# Mutating a minibinder against a TonB C-terminal domain-containing protein

The target is a TonB C-terminal domain-containing protein from Hydrocarboniphaga effusa.

Target sequence: MGGRLAHATLRIAVTAALLSLTACVAYEPLAGVPKPFVESYPSGSQKRSILDLQATFAKRAPDYHELYEQALREDQNIGGEIVLALALTPDGRVADCQVIRSAMPSTQLEAWVLALTGQLEFGAVPGEGYYVFHYPLQFSKT

Starting binder: QHYIDFGKPEVTKEDVEEHMNEVKENGDYSPKVMLELYVMVKQVVSEEDKKELEKALEEQKKNFDGEKFYKILEELHKRN

A model of the two together, with the target as the first chain:
């Protein structure tokens, strides 16, 4: 049961997409003028190590890899760079994440990446307000 | 990792300068602080200077000297 939950990651990714609506705001291409991410999440006084940010993503590398492998099974040509914008609360939770650049816009992989990223926990730090940063992920075949 | 390259948070030249000034003001040249600064500077310098930075890091792994490393990082940042 427990070990099989990792292989159900695709089904969990659908569930995580629903959860990401509470932790990550899905992109909504409406007719109005979209509000810039930095205006929605003004930077506060948090201090975070970029090495610690990188390690948090790397800890989930197997899950991201599984998402990419599933995407490749559906479309052998999928790949490229996705750059995310994240806003963290002081307790290290993801208040929001959005795709700001993508080689694969509006793909299922993009949605799965947003859902998974919304689940990351970066750990608590002193300070107030949001910690906002951009993070590139490169999806490439061998 | 075979299919995915987990990059680093993106930084600007201005971000690097601000961080370098903070390090200098705090006087904290410890290995973790210097490694973080190295990662930031490497993002904003030329490909030629990246090779020089990598060589400097390998030398620091053998005999760490944080103030010396900071000066190297500062010089390369100013040059770019």
């Amino acid at each position: 049961m427990g070990g099989r939950l990792a292989h159900a990651t695709l089904r969990i990714a659908v569930t995580a997409a629903l959860l990401s609506l509470t932790a990550c705001v899905a992109y909504e291409p409406l007719a109005g003028v979209p509000k810039p991410f930095v205006e929605s999440y003004p930077s506060g006084s948090q201090k975070r190590s970029i090495l610690d940010l990188q390690a948090t993503f790397a800890k989930r590398a197997p899950d991201y890899h599984e998402l990419y492998e599933q995407a490749l099974r559906e479309d052998q040509n999928i790949g490229g760079e996705i750059v995310l914008a994240l806003a963290l609360t002081p307790d290290g939770r993801v208040a929001d994440c959005q795709v700001i650049r993508s080689a694969m816009p509006s793909t299922q992989l993009e949605a799965w990446v947003l859902a998974l990223t919304g689940q990351l926990e970066f750990g608590a730090v002193p300070g107030e307000g949001y910690y906002v940063f951009h993070y590139p992920l490169q999806f490439s075949k061998t | 990792q075979h299919y995915i390259d987990f990059g680093k948070p993106e930084v600007t030249k201005e971000d690097v300068e601000e961080h370098m000034n903070e390090v200098k003001e705090n006087g904290d040249y410890s290995p973790k602080v210097m490694l973080e600064l190295y990662v930031m500077v490497k993002q904003v310098v030329s490909e030629e200077d990246k090779k020089e930075l990598e060589k400097a890091l390998e030398e620091q792994k053998k005999n760490f000297d944080g103030e010396k490393f900071y000066k190297i990082l500062e010089e390369l940042h100013k040059r770019n």

All structures and mutation effects here are computed predictions, not measurements.

## I4->V

I4->V versus the starting design: predicted to be equivalent. The mutation trims a methyl group from the binder's first strand. The model cannot confidently place either version on the target, so there are no reliable contacts to compare. I4 stays.

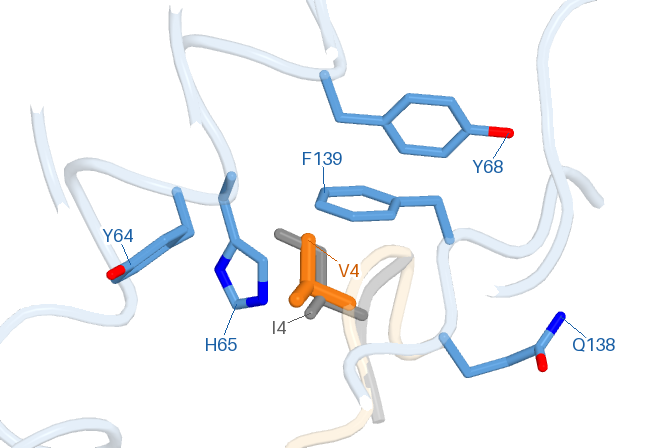
I4->V near target Y64, H65, Y68 and F139, with the old side chain in gray, the new one in orange and target residues in blue. In every panel, a dashed line is a polar contact in that particular model; the text goes by what most predictions agree on, which may be fewer bonds.

## K32->R

Introduce K32->R and what you get is an improvement in predicted binding. With lysine at this spot in its second helix, the binder has no dependable placement. With arginine it docks, and R32 hydrogen bonds to target S49, rests against L51 and forms a salt bridge with D52.

Both side chains are positive, so the advantage probably comes from arginine's broad guanidinium group, which can serve several partners at once. This mutant becomes the running best.

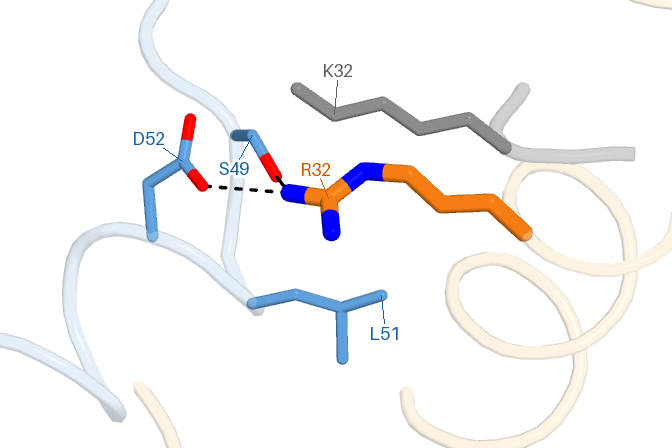
K32->R with target S49, L51 and D52.

## Y3->H

If the binder takes on Y3->H, its engagement with the target will likely be preserved. Either residue pairs its backbone with target S140, though histidine gives up tyrosine's packing against T142. Elsewhere, binder Q1 loses its hydrogen bonds to target T142, while binder V39 meets target I50. These changes may cancel out, and Y3 is retained.

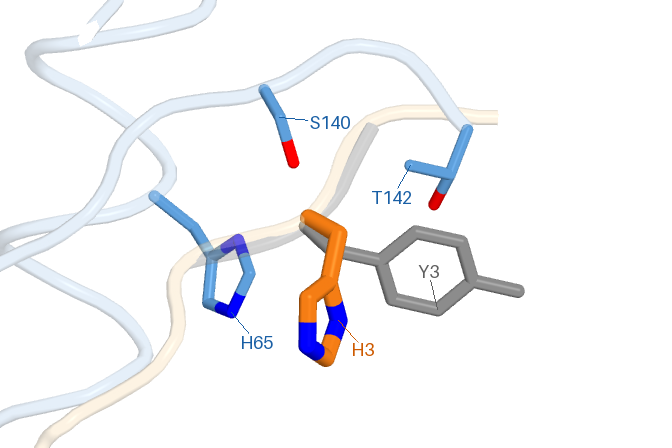
Y3->H with target H65, S140 and T142.

## H2->F

Predicted binding, given H2->F, stays level. Binder H2, in the first strand, lies against the target's helical residues Y68, E69 and L72. Phenylalanine covers the same patch and also reaches H65. Either ring seems adequate here, and the running best keeps H2.

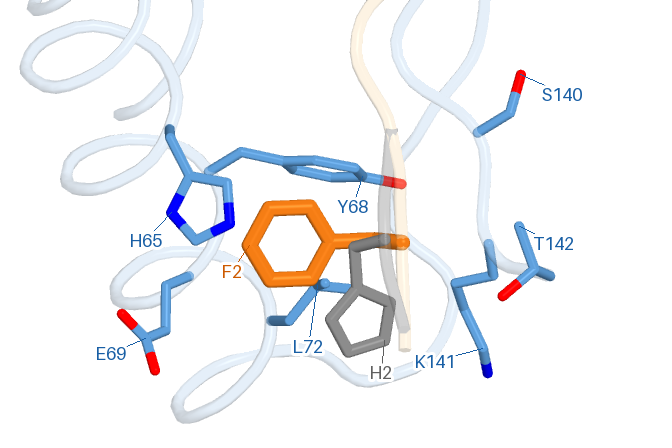
H2->F with target H65, Y68, E69 and L72.

## F6->I

F6->I strengthens predicted binding to the target. Binder F6, also in the first strand, sits between helix and strand on the target, touching F57, A61, Y64 and L137, with a backbone hydrogen bond to Y135. Isoleucine keeps F57 and A61, lets go of Y64 and L137, and packs against A58 and Y135, without that hydrogen bond.

Elsewhere, binder H2 gains a backbone hydrogen bond to target H65, and binder V39 touches target I50. Binder I4 leaves target Y68, and binder Q1 loses a bond to target T142. The smaller side chain may let this version of the strand settle better, though no single contact explains the gain. I6 is carried forward.

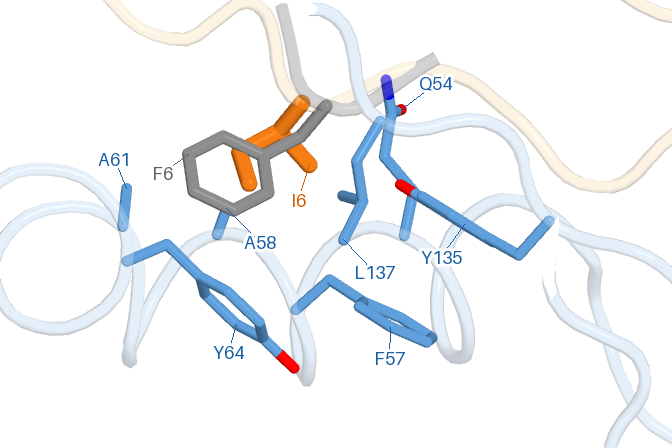
F6->I with target F57, A58, A61, Y64, Y135 and L137.

## E22->S

E22->S versus the running best: equivalent in the prediction. E22, in the binder's first helix, forms a salt bridge with K47 in a target loop, whereas serine makes no lasting contact. The bridge appears dispensable, perhaps because water competes well for both charges. E22 stays.

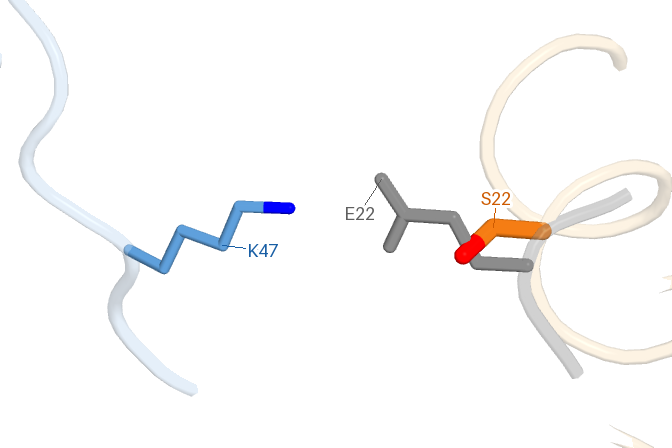
E22->S with target K47.

## Y3->L

Introduce Y3->L and the model expects a decline in binding. Leucine keeps the backbone pairing with target S140 and the packing on T142, but loses tyrosine's packing on S140 itself. That small difference is hardly a full explanation. A purely greasy side chain may be a poor match for these polar neighbors, and the mutation is dropped.

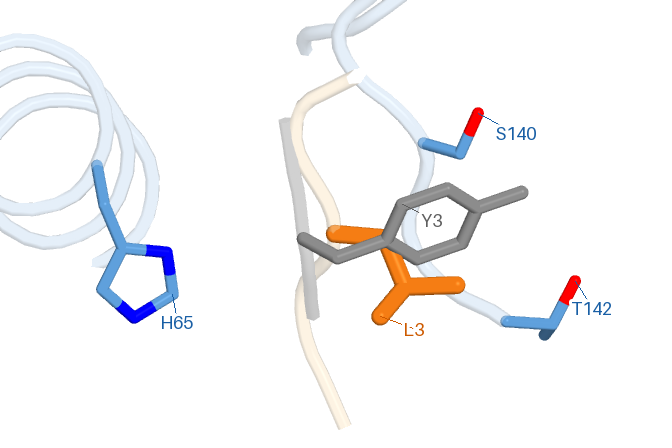
Y3->L with target H65, S140 and T142.

## E36->H

If the binder takes on E36->H, its engagement with the target will likely be severely impaired. E36, a helical turn from R32, hydrogen bonds to target S49 and the backbone of I50, while packing against both and L51. With histidine, the binder no longer docks convincingly.

A carboxylate is well suited to accepting hydrogen bonds where a target helix begins, and a mostly neutral ring probably cannot replace it. E36 stays.

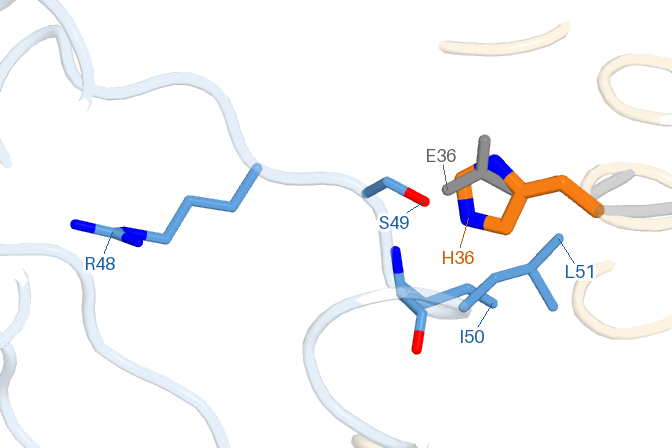
E36->H, laid onto the earlier design's pose, with target R48, S49, I50 and L51.

## Y3->H with I6 in place

Predicted binding, given Y3->H on the current running best, rises. Histidine again keeps the backbone pairing with target S140, while shedding tyrosine's packing against S140 and T142.

Lost packing doesn't account for a gain, although a compact polar ring may suit these surroundings. The same mutation was neutral alongside binder F6, so its value seems to depend on the rest of the strand. H3 joins the running best.

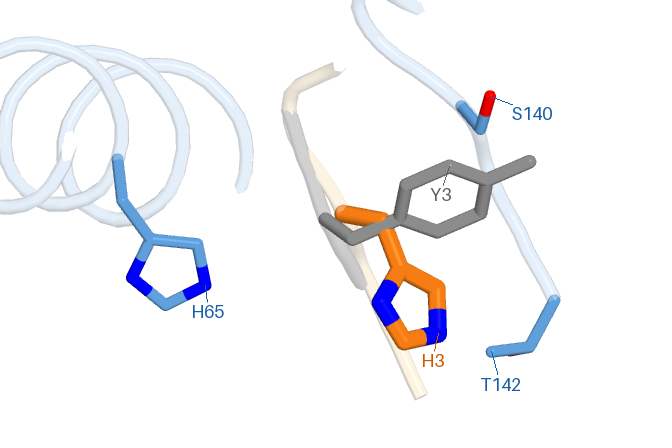
Y3->H with target H65, S140 and T142.

## H2->F with H3 and I6 in place

H2->F leaves predicted binding to the target unchanged. Histidine now has a backbone hydrogen bond to target H65 and touches Y68, L72 and K141. Phenylalanine loses the bond but adds packing on H65 and E69. The exchange looks even, so H2 remains.

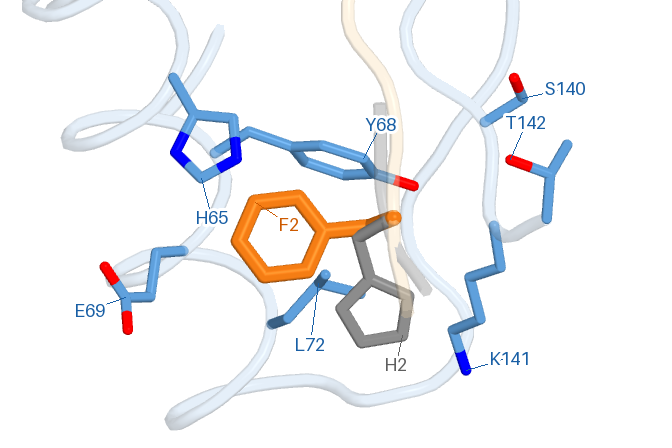
H2->F with target H65, Y68, E69, L72 and K141.

## E22->K

E22->K versus the running best: predicted to be far weaker. The salt bridge to target K47 gives way to a positive charge close to that same lysine. Since serine was tolerated here, repulsion is a likelier cause than the missing bridge. The binder keeps E22.

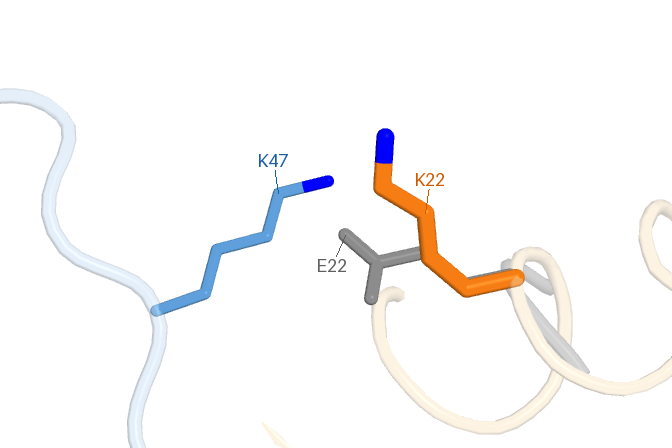
E22->K with target K47.

## K8->P

Introduce K8->P and you get an improvement in computed binding. In the loop after the binder's first strand, lysine only grazes target Q54, H134, Y135 and P136. Proline is just as lightly engaged and no longer reaches H134.

The larger changes are nearby. Binder H3 gains a hydrogen bond to target S140, and binder I6 gains backbone hydrogen bonds to target Q54 and Y135. Meanwhile, the contacts of binder I4, I6 and G7 with target H65, A58 and Q54, respectively, disappear. Proline restricts the backbone and may hold the loop in a shape that helps the strand bind. P8 is carried forward.

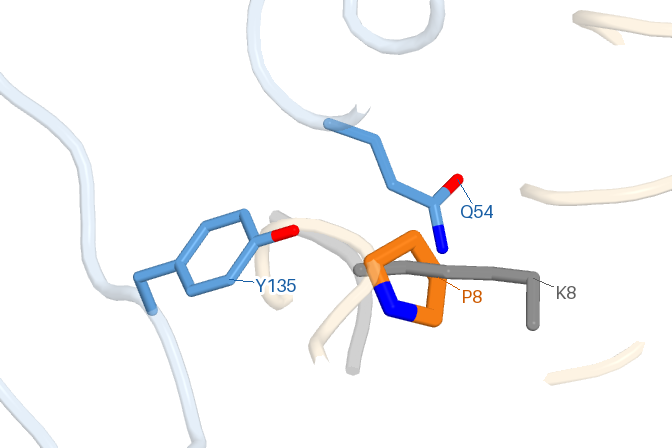
K8->P with target Q54 and Y135.

## L73->Q

If the binder takes on L73->Q, its engagement with the target will likely be preserved. Neither residue makes a persistent target contact from this position in the fourth helix. Binder P8 settles against target Q54 as binder I6 loses its backbone bond there, to no apparent net effect. L73 stays.

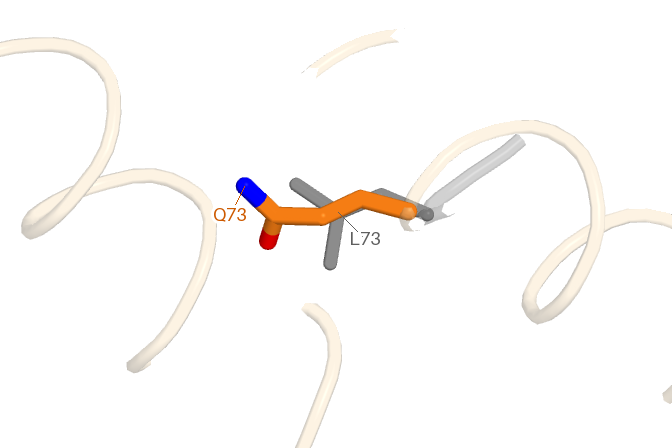
L73->Q, with no target residue close enough to be drawn.

## E36->Y

Predicted binding, given E36->Y, drops sharply. Glutamate's hydrogen bonds to target S49 and the I50 backbone give way to a complex the model cannot place with confidence. Tyrosine can hydrogen bond, but its bulky, uncharged ring probably cannot reproduce the carboxylate's fit. The mutant is set aside.

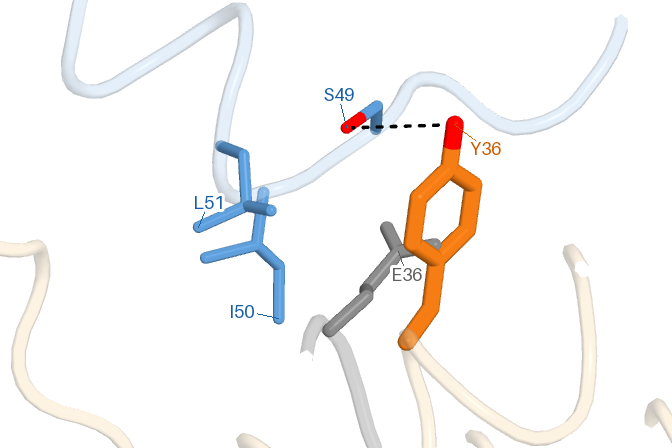
E36->Y with target S49, I50 and L51.

## E36->K

E36->K greatly weakens predicted binding to the target. Glutamate's hold on target S49, I50 and L51 is again replaced by uncertain docking. Lysine is flexible, but its charged tip donates hydrogen bonds and cannot accept them. Taken with histidine and tyrosine, this suggests the site needs a well-placed, negatively charged acceptor. E36 is kept.

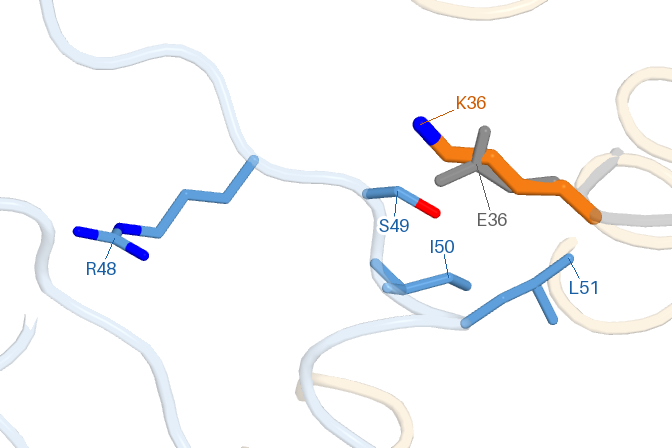
E36->K, laid onto the earlier design's pose, with target R48, S49, I50 and L51.

## I6->F

I6->F versus the running best: stronger in the prediction. Phenylalanine keeps the backbone hydrogen bond to target Q54 and the packing on A61, Y135 and L137, while trading F57 for Y64. The backbone bond to target Y135 passes to binder G7, and binder I4 gains target H65 and Y68. Binder H2 loses contacts with target H65 and K141, and binder H3 loses a hydrogen bond to target S140.

This reverses an earlier gain, but the binder now carries H3 and P8, which may position the strand to suit the larger ring. F6 is kept.

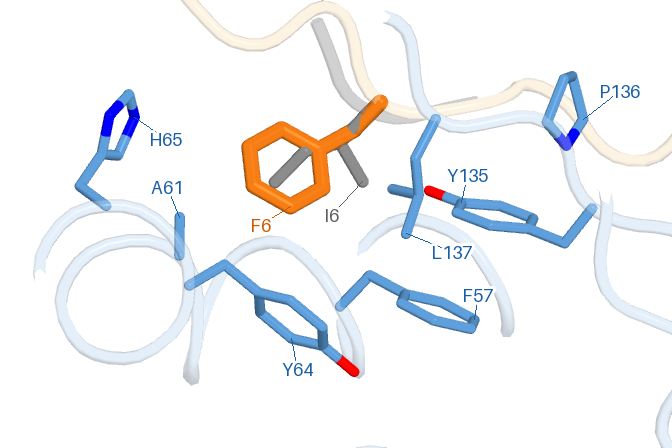
I6->F with target F57, A61, Y64, Y135 and L137.

## What this target wants

The best design overall differs from the start by Y3->H + K8->P + K32->R. It has a confidently modelled interface and is predicted to bind far better.

Final binder: QHHIDFGPPEVTKEDVEEHMNEVKENGDYSPRVMLELYVMVKQVVSEEDKKELEKALEEQKKNFDGEKFYKILEELHKRN

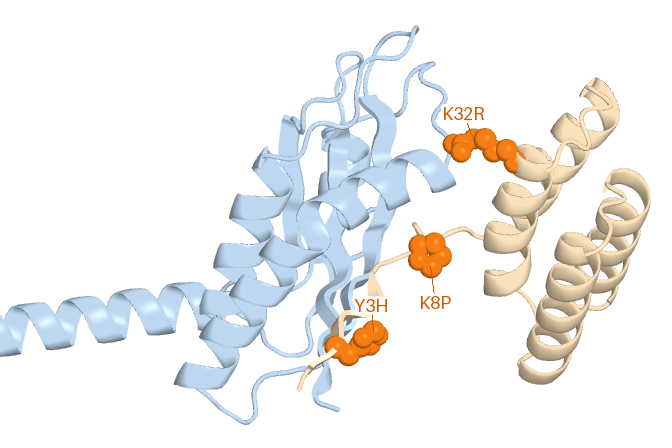
The whole final complex, with the target in pale blue, the binder in pale orange and side chains that differ from the start as orange spheres.

The predictions favor a binder whose opening stretch pairs with a target strand, with binder Q1, H3, D5, G7 and E10 bonding through their backbones to target T142, S140, Q138, P136 and H134. Binder I4 and F6 supply hydrophobic packing, although the choice between phenylalanine and isoleucine at position 6 depends on its neighbors. Position 2 accepts either ring tried, position 3 leans toward histidine, and proline suits position 8. Binder P9 nestles among target I50, L53, Q54, F133 and Y135, and binder E10 forms a salt bridge with target R101, though neither was varied.

On the binder's second helix, the predictions favor arginine at 32 and glutamate at 36 to grip target S49 through D52, with binder L35 and M40 covering target L51 and I50. They disfavor leucine at binder position 3, a positive charge at 22 facing target K47, and every replacement tried for E36.